# Side-chain recognition between a nanobody and an acyl carrier protein

The starting design was a nanobody (VHH) that lay against the acyl carrier protein of *Rhizobium radiobacter*, using all three complementarity-determining regions (CDRs) and part of its framework. None of the binders here was made or assayed; all structures and outcomes were computed.

Target sequence: MNTPDINGAIQNILVEHLYVECKPEDIGLSDSLRADLGVDSLGFVELKEQVEKTFGIVIPDSDFTPDNFATVETVAKLVTKKLGEN

Starting nanobody: QVQLQESGGGLVQPGGSLRLSCAASGLTFDVIAMSWYRQAPGKERELVATTFVKIDLPQYADSVKGRFTISRDNAKNTVSLQMNSLKPEDTAVYYCNLRGESGGRIEQYWGQGTQVTVSS

Predicted structure:
């Protein structure tokens, strides 16, 4: 399953719930969430929760990792993986 | 208690069409997503299509893109799958799945399944 449509939903979460100061469409899919967008530890927890509630998936602690939450693109791949499980 | 009832399965020739429906009842929580999965004999269950309540972002397995269309009726808590240009490899039991949030937890619910058989 391809993730491009999910990228937009994650961009919207970053702006609307994490208050990243730009338009959702201006967030690069490979931009570092920490380094480029300034997401901090509390922001990553909020992102995880909003992703779970938006897509109806459970992200266990073992998947809540810096690699999986590095960019919009990597978060989108995680969402696709979790939707495909079950 | 939540119940999902699938309907619309059957026997169809290659190239034909079927429309599956799934009606949800007993909902006491917010629905997040409704999906169709399928399982062919001897294979693992796979996601076919999903739709989300709060965002218009339907997702499809690559094998069905352009042939299947998922749609949802919020007022009736019903999800449908229009299946066109059916192929023998689409033969499977199709399961409705509902994801919702209750008490801060994400819950999943499954229907009993409906058989789709594509054969000449």
């Amino acid at each position: 399953m391809n993730t491009p449509d999910i990228n937009g939903a994650i961009q919207n979460i970053l702006v609307e719930h994490l208050y990243v100061e730009c338009k959702p469409e201006d967030i690069g899919l490979s931009d570092s969430l920490r380094a480029d967008l300034g997401v901090d530890s509390l922001g990553f927890v909020e992102l995880k929760e909003q992703v779970e509630k938006t897509f109806g998936i459970v992200i266990p602690d073992s998947d809540f990792t810096p690699d999986n939450f590095a960019t919009v693109e990597t978060v989108a791949k995680l969402v696709t993986k979790k939707l495909g499980e079950n | 208690q939540v119940q999902l009832q699938e309907s619309g399965g059957g026997l169809v020739q290659p190239g034909g069409s079927l429309r599956l429906s799934c009606a949800a009842s007993g909902l006491t929580f917010d629905v997040i997503a409704m999906s169709w999965y399928r399982q062919a004999p001897g294979k693992e269950r796979e996601l076919v299509a999903t739709t989300f309540v709060k965002i218009d972002l339907p997702q499809y397995a690559d094998s069905v893109k352009g042939r299947f269309t998922i749609s949802r009726d919020n007022a009736k808590n019903t999800v449908s799958l229009q299946m066109n240009s059916l192929k023998p490899e689409d033969t499977a039991v199709y399961y409705c799945n509902l994801r919702g949030e209750s008490g801060g937890r994400i819950e999943q619910y499954w229907g009993q399944g409906t058989q789709v058989t594509v054969s000449s």

Residues are numbered sequentially along each chain, not by an antibody scheme. Much of the binder gathered where a target helix ended at F55 and turned into a loop at G56. Binder I32, F52 and I55 surrounded target F55, while binder I32, R99 and I106 met target G56, with I106 extending to target V58. Nearby, binder L57 and Q59 rested on target D5 and I6, respectively. Toward the target's C-terminus, binder Y37 hydrogen-bonded to the backbone of target L83, binder L47 and F52 leaned on that leucine, and binder W110 met target N86.

Each mutant was compared with the parent sequence, meaning the best design up to that point.

## 1. R99L

With R99L in CDR3, the nanobody was predicted to bind far more weakly. The arginine had lain against target G56 and hydrogen-bonded to its backbone. Leucine is shorter and has no side-chain donor, which may explain the loss, although the mutant could not be placed reliably on the target.

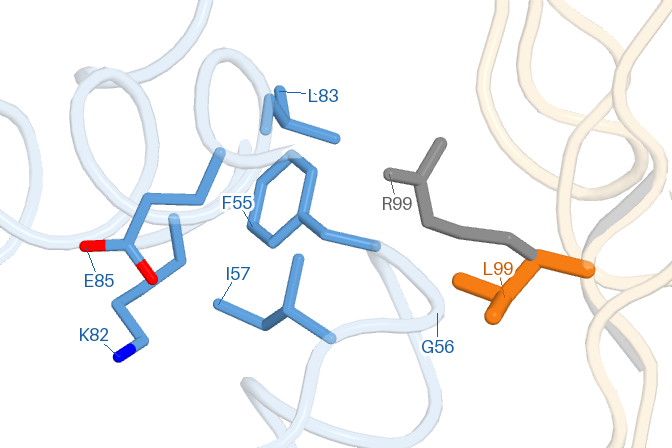
R99L laid onto the parent's pose, with the old side chain gray, the new one orange and target residues, including F55, G56 and L83, blue. These views use one predicted model apiece and draw its polar contacts as dashes; a bond that most other predictions lack is treated as absent in the text.

## 2. F52S

The CDR2 substitution F52S was far inferior by the score. Phenylalanine had bridged target F55 and L83, hydrophobic residues from separate helical segments. No dependable pose emerged for the mutant, but a small, polar serine would presumably leave that patch uncovered.

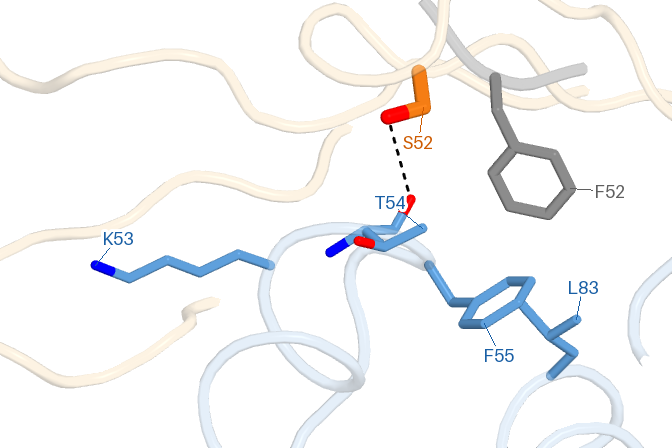
F52S beside target K53, T54, F55 and L83.

## 3. Q108A

The modelled interface improved with Q108A in CDR3, and this mutant became the parent sequence. Glutamine had only grazed target N86, and alanine made no lasting contact. Elsewhere, binder L47 gained contact with target G84, while binder R99 lost its hydrogen bond to target G56. Trimming a little-used polar side chain may have let the framework settle, though these mixed changes did not clearly explain the gain.

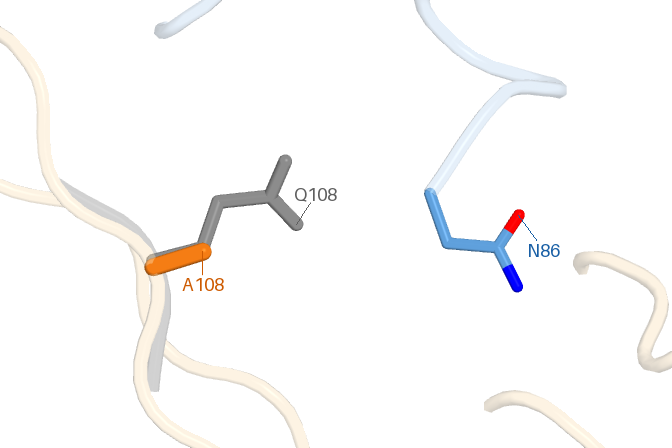
Q108A near target N86.

## 4. I32L

The CDR1 mutant I32L was predicted to bind more tightly and was carried forward. Leucine touched target K53 and G56, as isoleucine had in the parent sequence. Around it, binder K54 reached target K53, binder I55 reached target T54, and binder R99 regained its hydrogen bond, while binder L47 left target G84. Moving the side-chain branch one carbon outward perhaps seated the neighbouring loops better around the end of the helix.

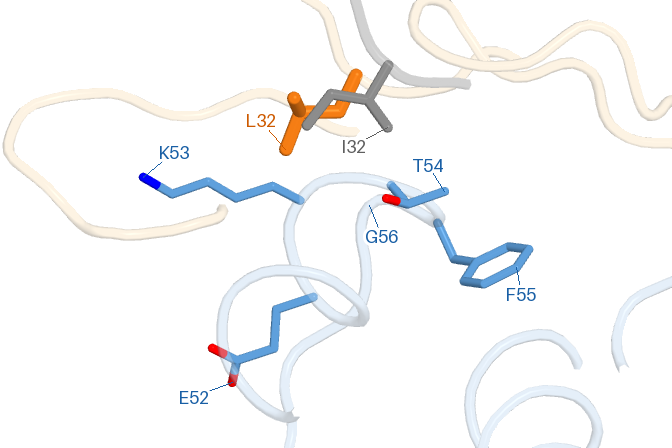
I32L against the target stretch from E52 to G56.

## 5. F52V

When F52V was introduced into CDR2, the modelled interface deteriorated sharply. Valine still met target F55 but fell short of target L83. Binder L32 and K54 also lost target K53, and binder I106 lost target E52. Hydrophobicity alone seemed insufficient without the reach to span the patch.

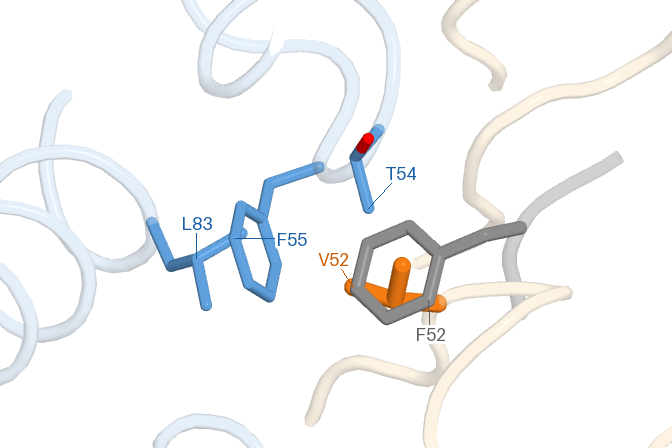
F52V with target T54, F55 and L83.

## 6. R99G

By the score, the CDR3 mutant R99G was far inferior. Removing the side chain abolished both the hydrogen bond and the close contact with target G56; binder K54 also parted from target K53, and binder I106 from target E52. Together with R99L, this suggested that arginine's length and polar tip suited the exposed backbone of the target loop.

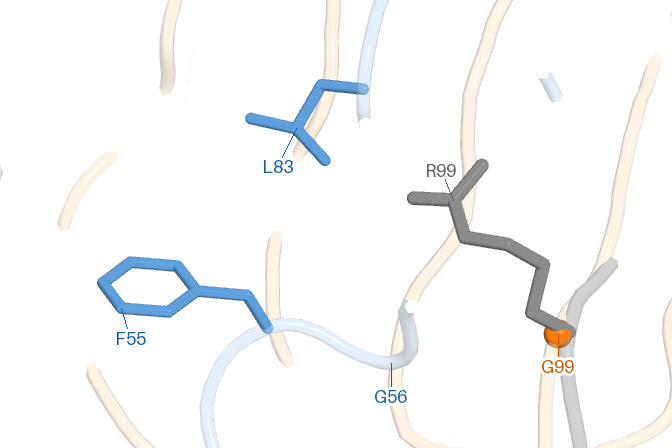
R99G near target F55, G56 and L83.

## 7. L32S

Predicted binding was much weaker after L32S in CDR1. Serine formed a hydrogen bond to the backbone of target K53 but gave up leucine's packing against target K53 and G56. Binder K54 lost its contact with target K53 too. The new bond apparently could not repay the lost nonpolar surface, perhaps because polar groups must shed water to pair.

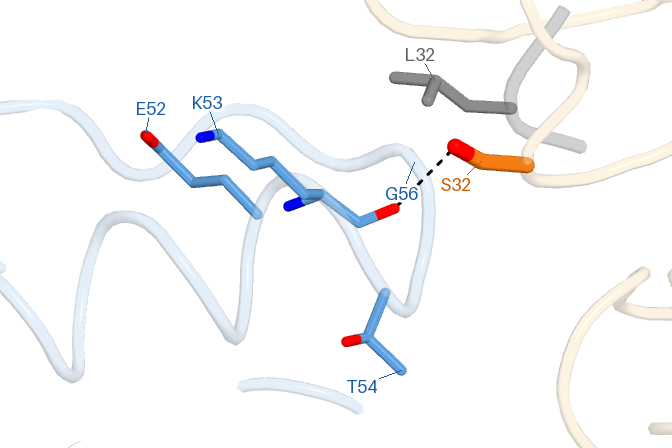
L32S beside target E52, K53, T54 and G56.

## 8. F52L

The F52L mutant, altered in CDR2, was predicted to bind far more weakly. Its position on the target was too uncertain for contacts to be read. Leucine preserves the nonpolar character of phenylalanine, so the result pointed to a need for the broad, flat ring that had covered target F55 and L83.

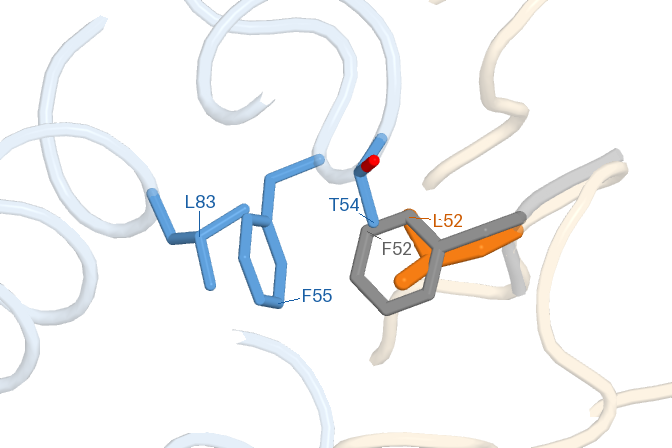
F52L alongside target T54, F55 and L83.

## 9. F52I

F52I in CDR2 proved far inferior by the score. Like valine, isoleucine retained target F55 and lost target L83. Binder L47 picked up target G84, but binder K54 and I55 withdrew from target K53 and T54, respectively. A branched aliphatic group again seemed unable to replace the aromatic bridge.

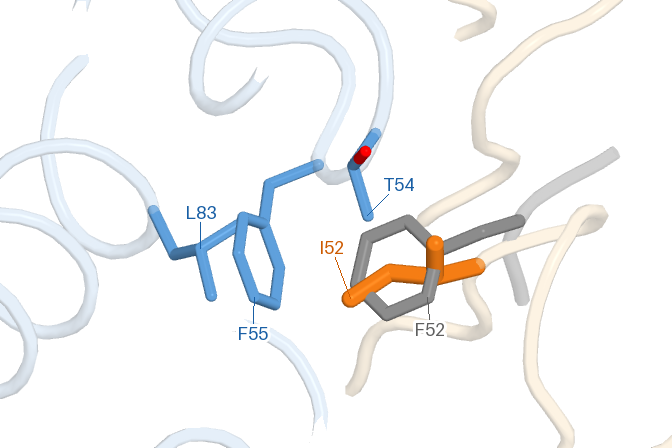
F52I facing target T54, F55 and L83.

## 10. F52K

The modelled interface deteriorated severely with the CDR2 substitution F52K, and no trustworthy arrangement of the complex was found. Lysine would put a flexible, charged chain where the ring had covered target F55 and L83, probably a poor exchange on a nonpolar surface.

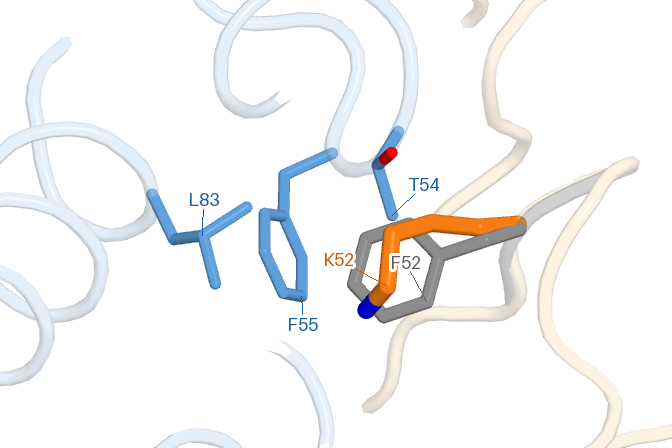
F52K laid onto the parent's pose, near target T54, F55 and L83.

## 11. F52Y

With F52Y in CDR2, the nanobody was predicted to bind more weakly, though the penalty was smaller than for the other replacements here. Tyrosine preserved the contacts with target F55 and L83, and binder R45 gained one with target N86. The ring probably limited the damage, while its hydroxyl may have been awkward to bury. Phenylalanine stayed.

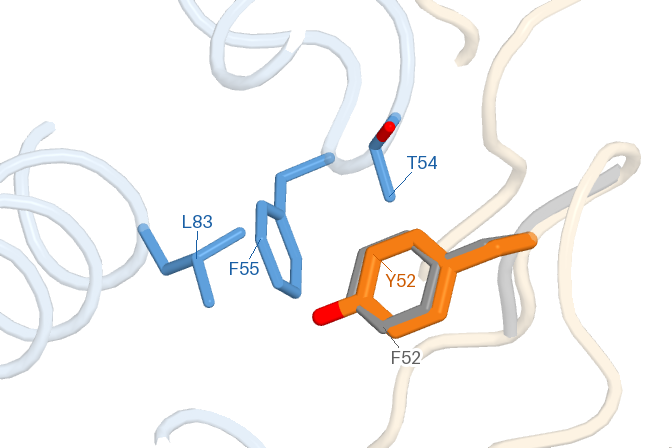
F52Y next to target T54, F55 and L83.

## 12. L32F

The CDR1 substitution L32F was far inferior by the score. Phenylalanine met target K53 and G56 just as leucine had, so the contacts did not explain the result. Taken with isoleucine and serine, it suggested a site sensitive to both size and shape, where a rigid ring fitted poorly.

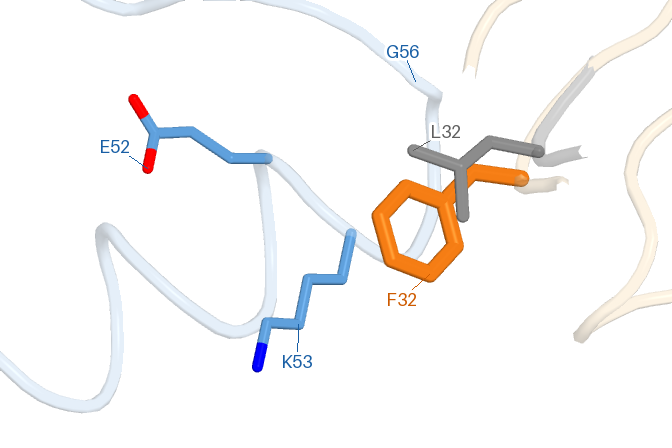
L32F with target E52, K53 and G56.

## 13. K54W

Upon K54W in CDR2, the modelled interface deteriorated. The binder's lysine had rested against target K53, whereas tryptophan only brushed it. Two lysines can touch through their hydrocarbon stems while holding their charges apart, an arrangement that a stiff indole may have been unable to copy.

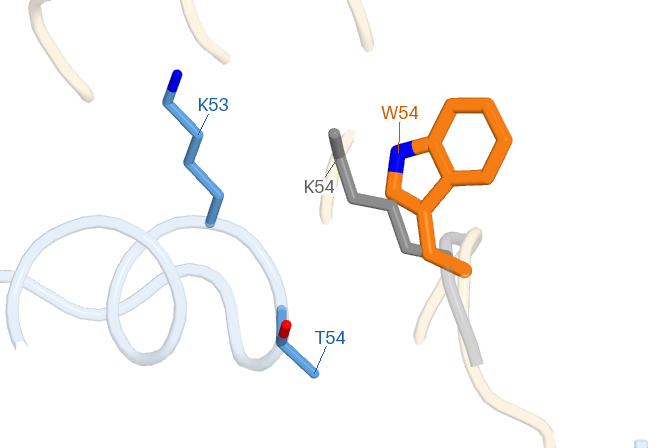
K54W beside target K53 and T54.

## 14. L57W

The CDR2 mutant L57W was predicted to bind much more weakly. Leucine had fitted against target P4, D5 and I6, where the N-terminal loop entered a helix. Tryptophan kept target D5 and I6 but lost P4, and binder Q59 and K54 lost target I6 and K53, respectively. Its bulk may have pushed CDR2 out of position.

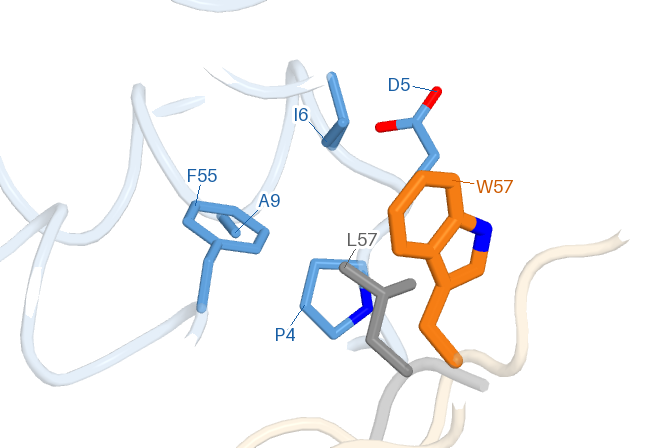
L57W among target P4, D5, I6, A9 and F55.

## 15. L57Y

By the score, L57Y in CDR2 was inferior to the parent sequence. Tyrosine kept target P4 and D5 and reached T3, but left the hydrophobic I6. Binder Y37 lost contact with target N86, as did binder K54 with target K53. Both aromatic mutants suggested that this corner preferred a more compact aliphatic side chain.

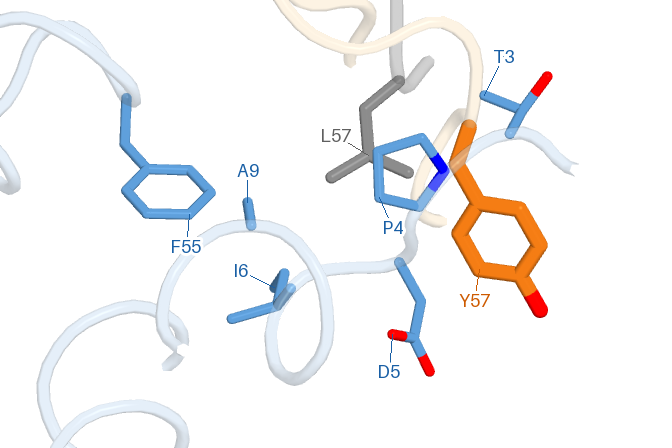
L57Y near target T3, P4, D5 and I6.

## 16. R105I

The CDR3 mutant R105I was superior by the score and became the parent sequence. Neither arginine nor isoleucine touched the target consistently, so direct contacts offered no explanation. Removing a charge or adding a β-branched residue might have altered the conformational preferences of the loop, but this remained conjecture.

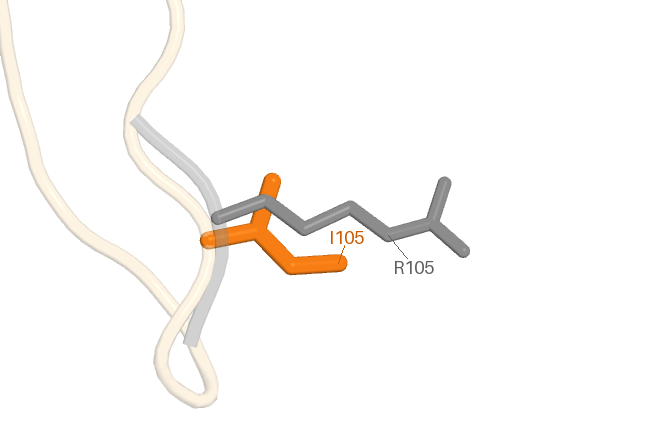
R105I, with no target residue close enough to be drawn.

## 17. I106G

Following I106G in CDR3, the modelled interface deteriorated greatly. Isoleucine had lain across target E52 and V58, while glycine retained only a glancing contact with V58. Lost nonpolar surface was the likely cause, possibly compounded by a more flexible loop.

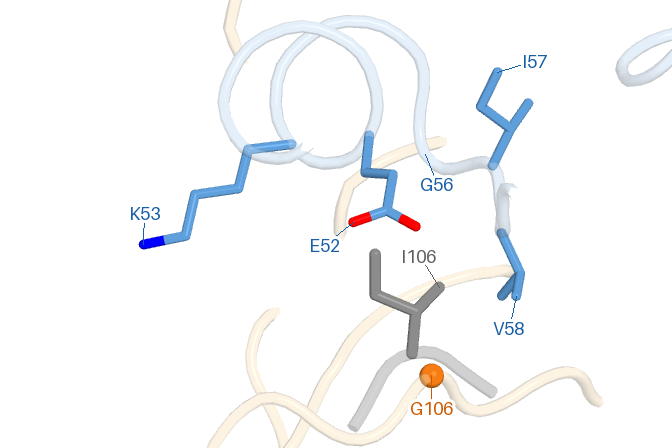
I106G opposite target E52, K53, G56, I57 and V58.

## 18. E107N

Predicted binding was essentially unchanged by E107N in CDR3, and the substitution was not retained. Neither side chain held a persistent contact with the target, consistent with a position where the negative charge mattered little.

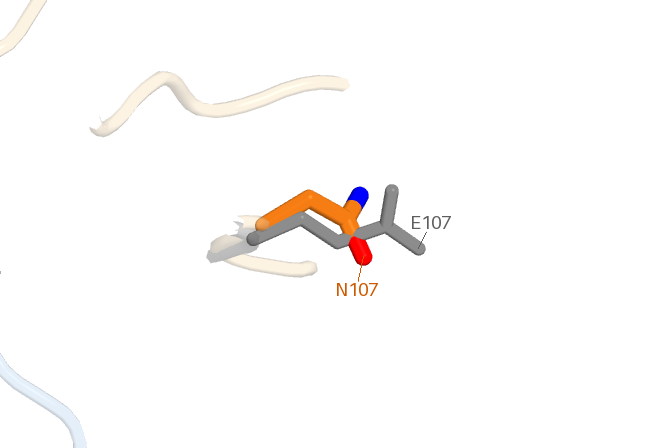
E107N, with no target residue near enough to appear.

## 19. I55T

The CDR2 mutant I55T was predicted to bind far more weakly and was set aside. Isoleucine had nestled against target T54 and F55, whereas threonine kept no stable contact. Both are β-branched, so the loss probably reflected the shorter reach and greater polarity of threonine.

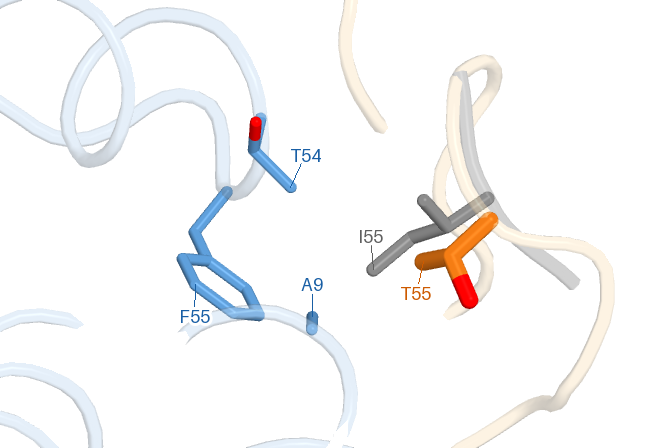
I55T beside target A9, T54 and F55.

## The resulting design and the target's preferences

The best design overall was mutant 16, which combined I32L, R105I and Q108A. It was far superior to the starting design by the score, and its interface was modelled with confidence.

Final nanobody: QVQLQESGGGLVQPGGSLRLSCAASGLTFDVLAMSWYRQAPGKERELVATTFVKIDLPQYADSVKGRFTISRDNAKNTVSLQMNSLKPEDTAVYYCNLRGESGGIIEAYWGQGTQVTVSS

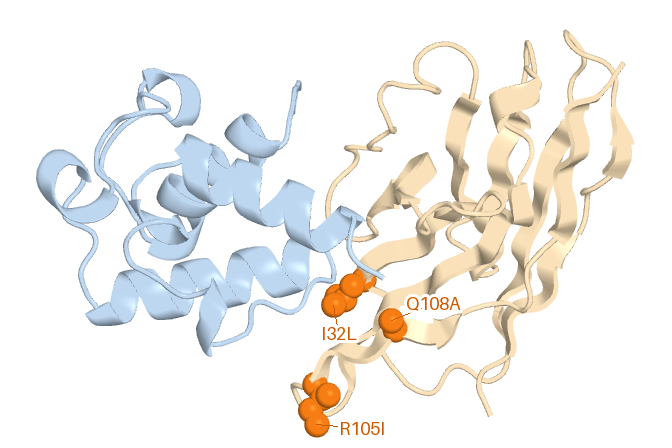
The whole final complex, with the target pale blue, the binder pale orange and the substituted side chains L32, I105 and A108 as orange spheres.

The predictions favored a closely fitted, largely nonpolar surface around the target's F55, G56 and L83. Binder position 52 needed an aromatic ring spanning target F55 and L83, preferably phenylalanine. Medium-sized aliphatic residues on the binder served best around it: L32 against target K53 and G56, I55 against target T54 and F55, L57 beside target D5 and I6, and I106 across target E52 and V58.

Long, flexible side chains were preferred at binder positions 54 and 99, with lysine against target K53 and arginine against target G56. The arginine's hydrogen bond came and went and was absent from the final model, so that bond alone was unlikely to account for its value. Binder Y37, L47, Q59 and W110 completed the interface but were never varied.

The predictions disfavored shrinking the hydrophobic contact residues, making them polar, or placing aromatic rings at binder positions 32, 54 and 57. They favored keeping that core, with a subtle change of shape at position 32 and with isoleucine and alanine at positions 105 and 108, which had little or no direct contact with the target.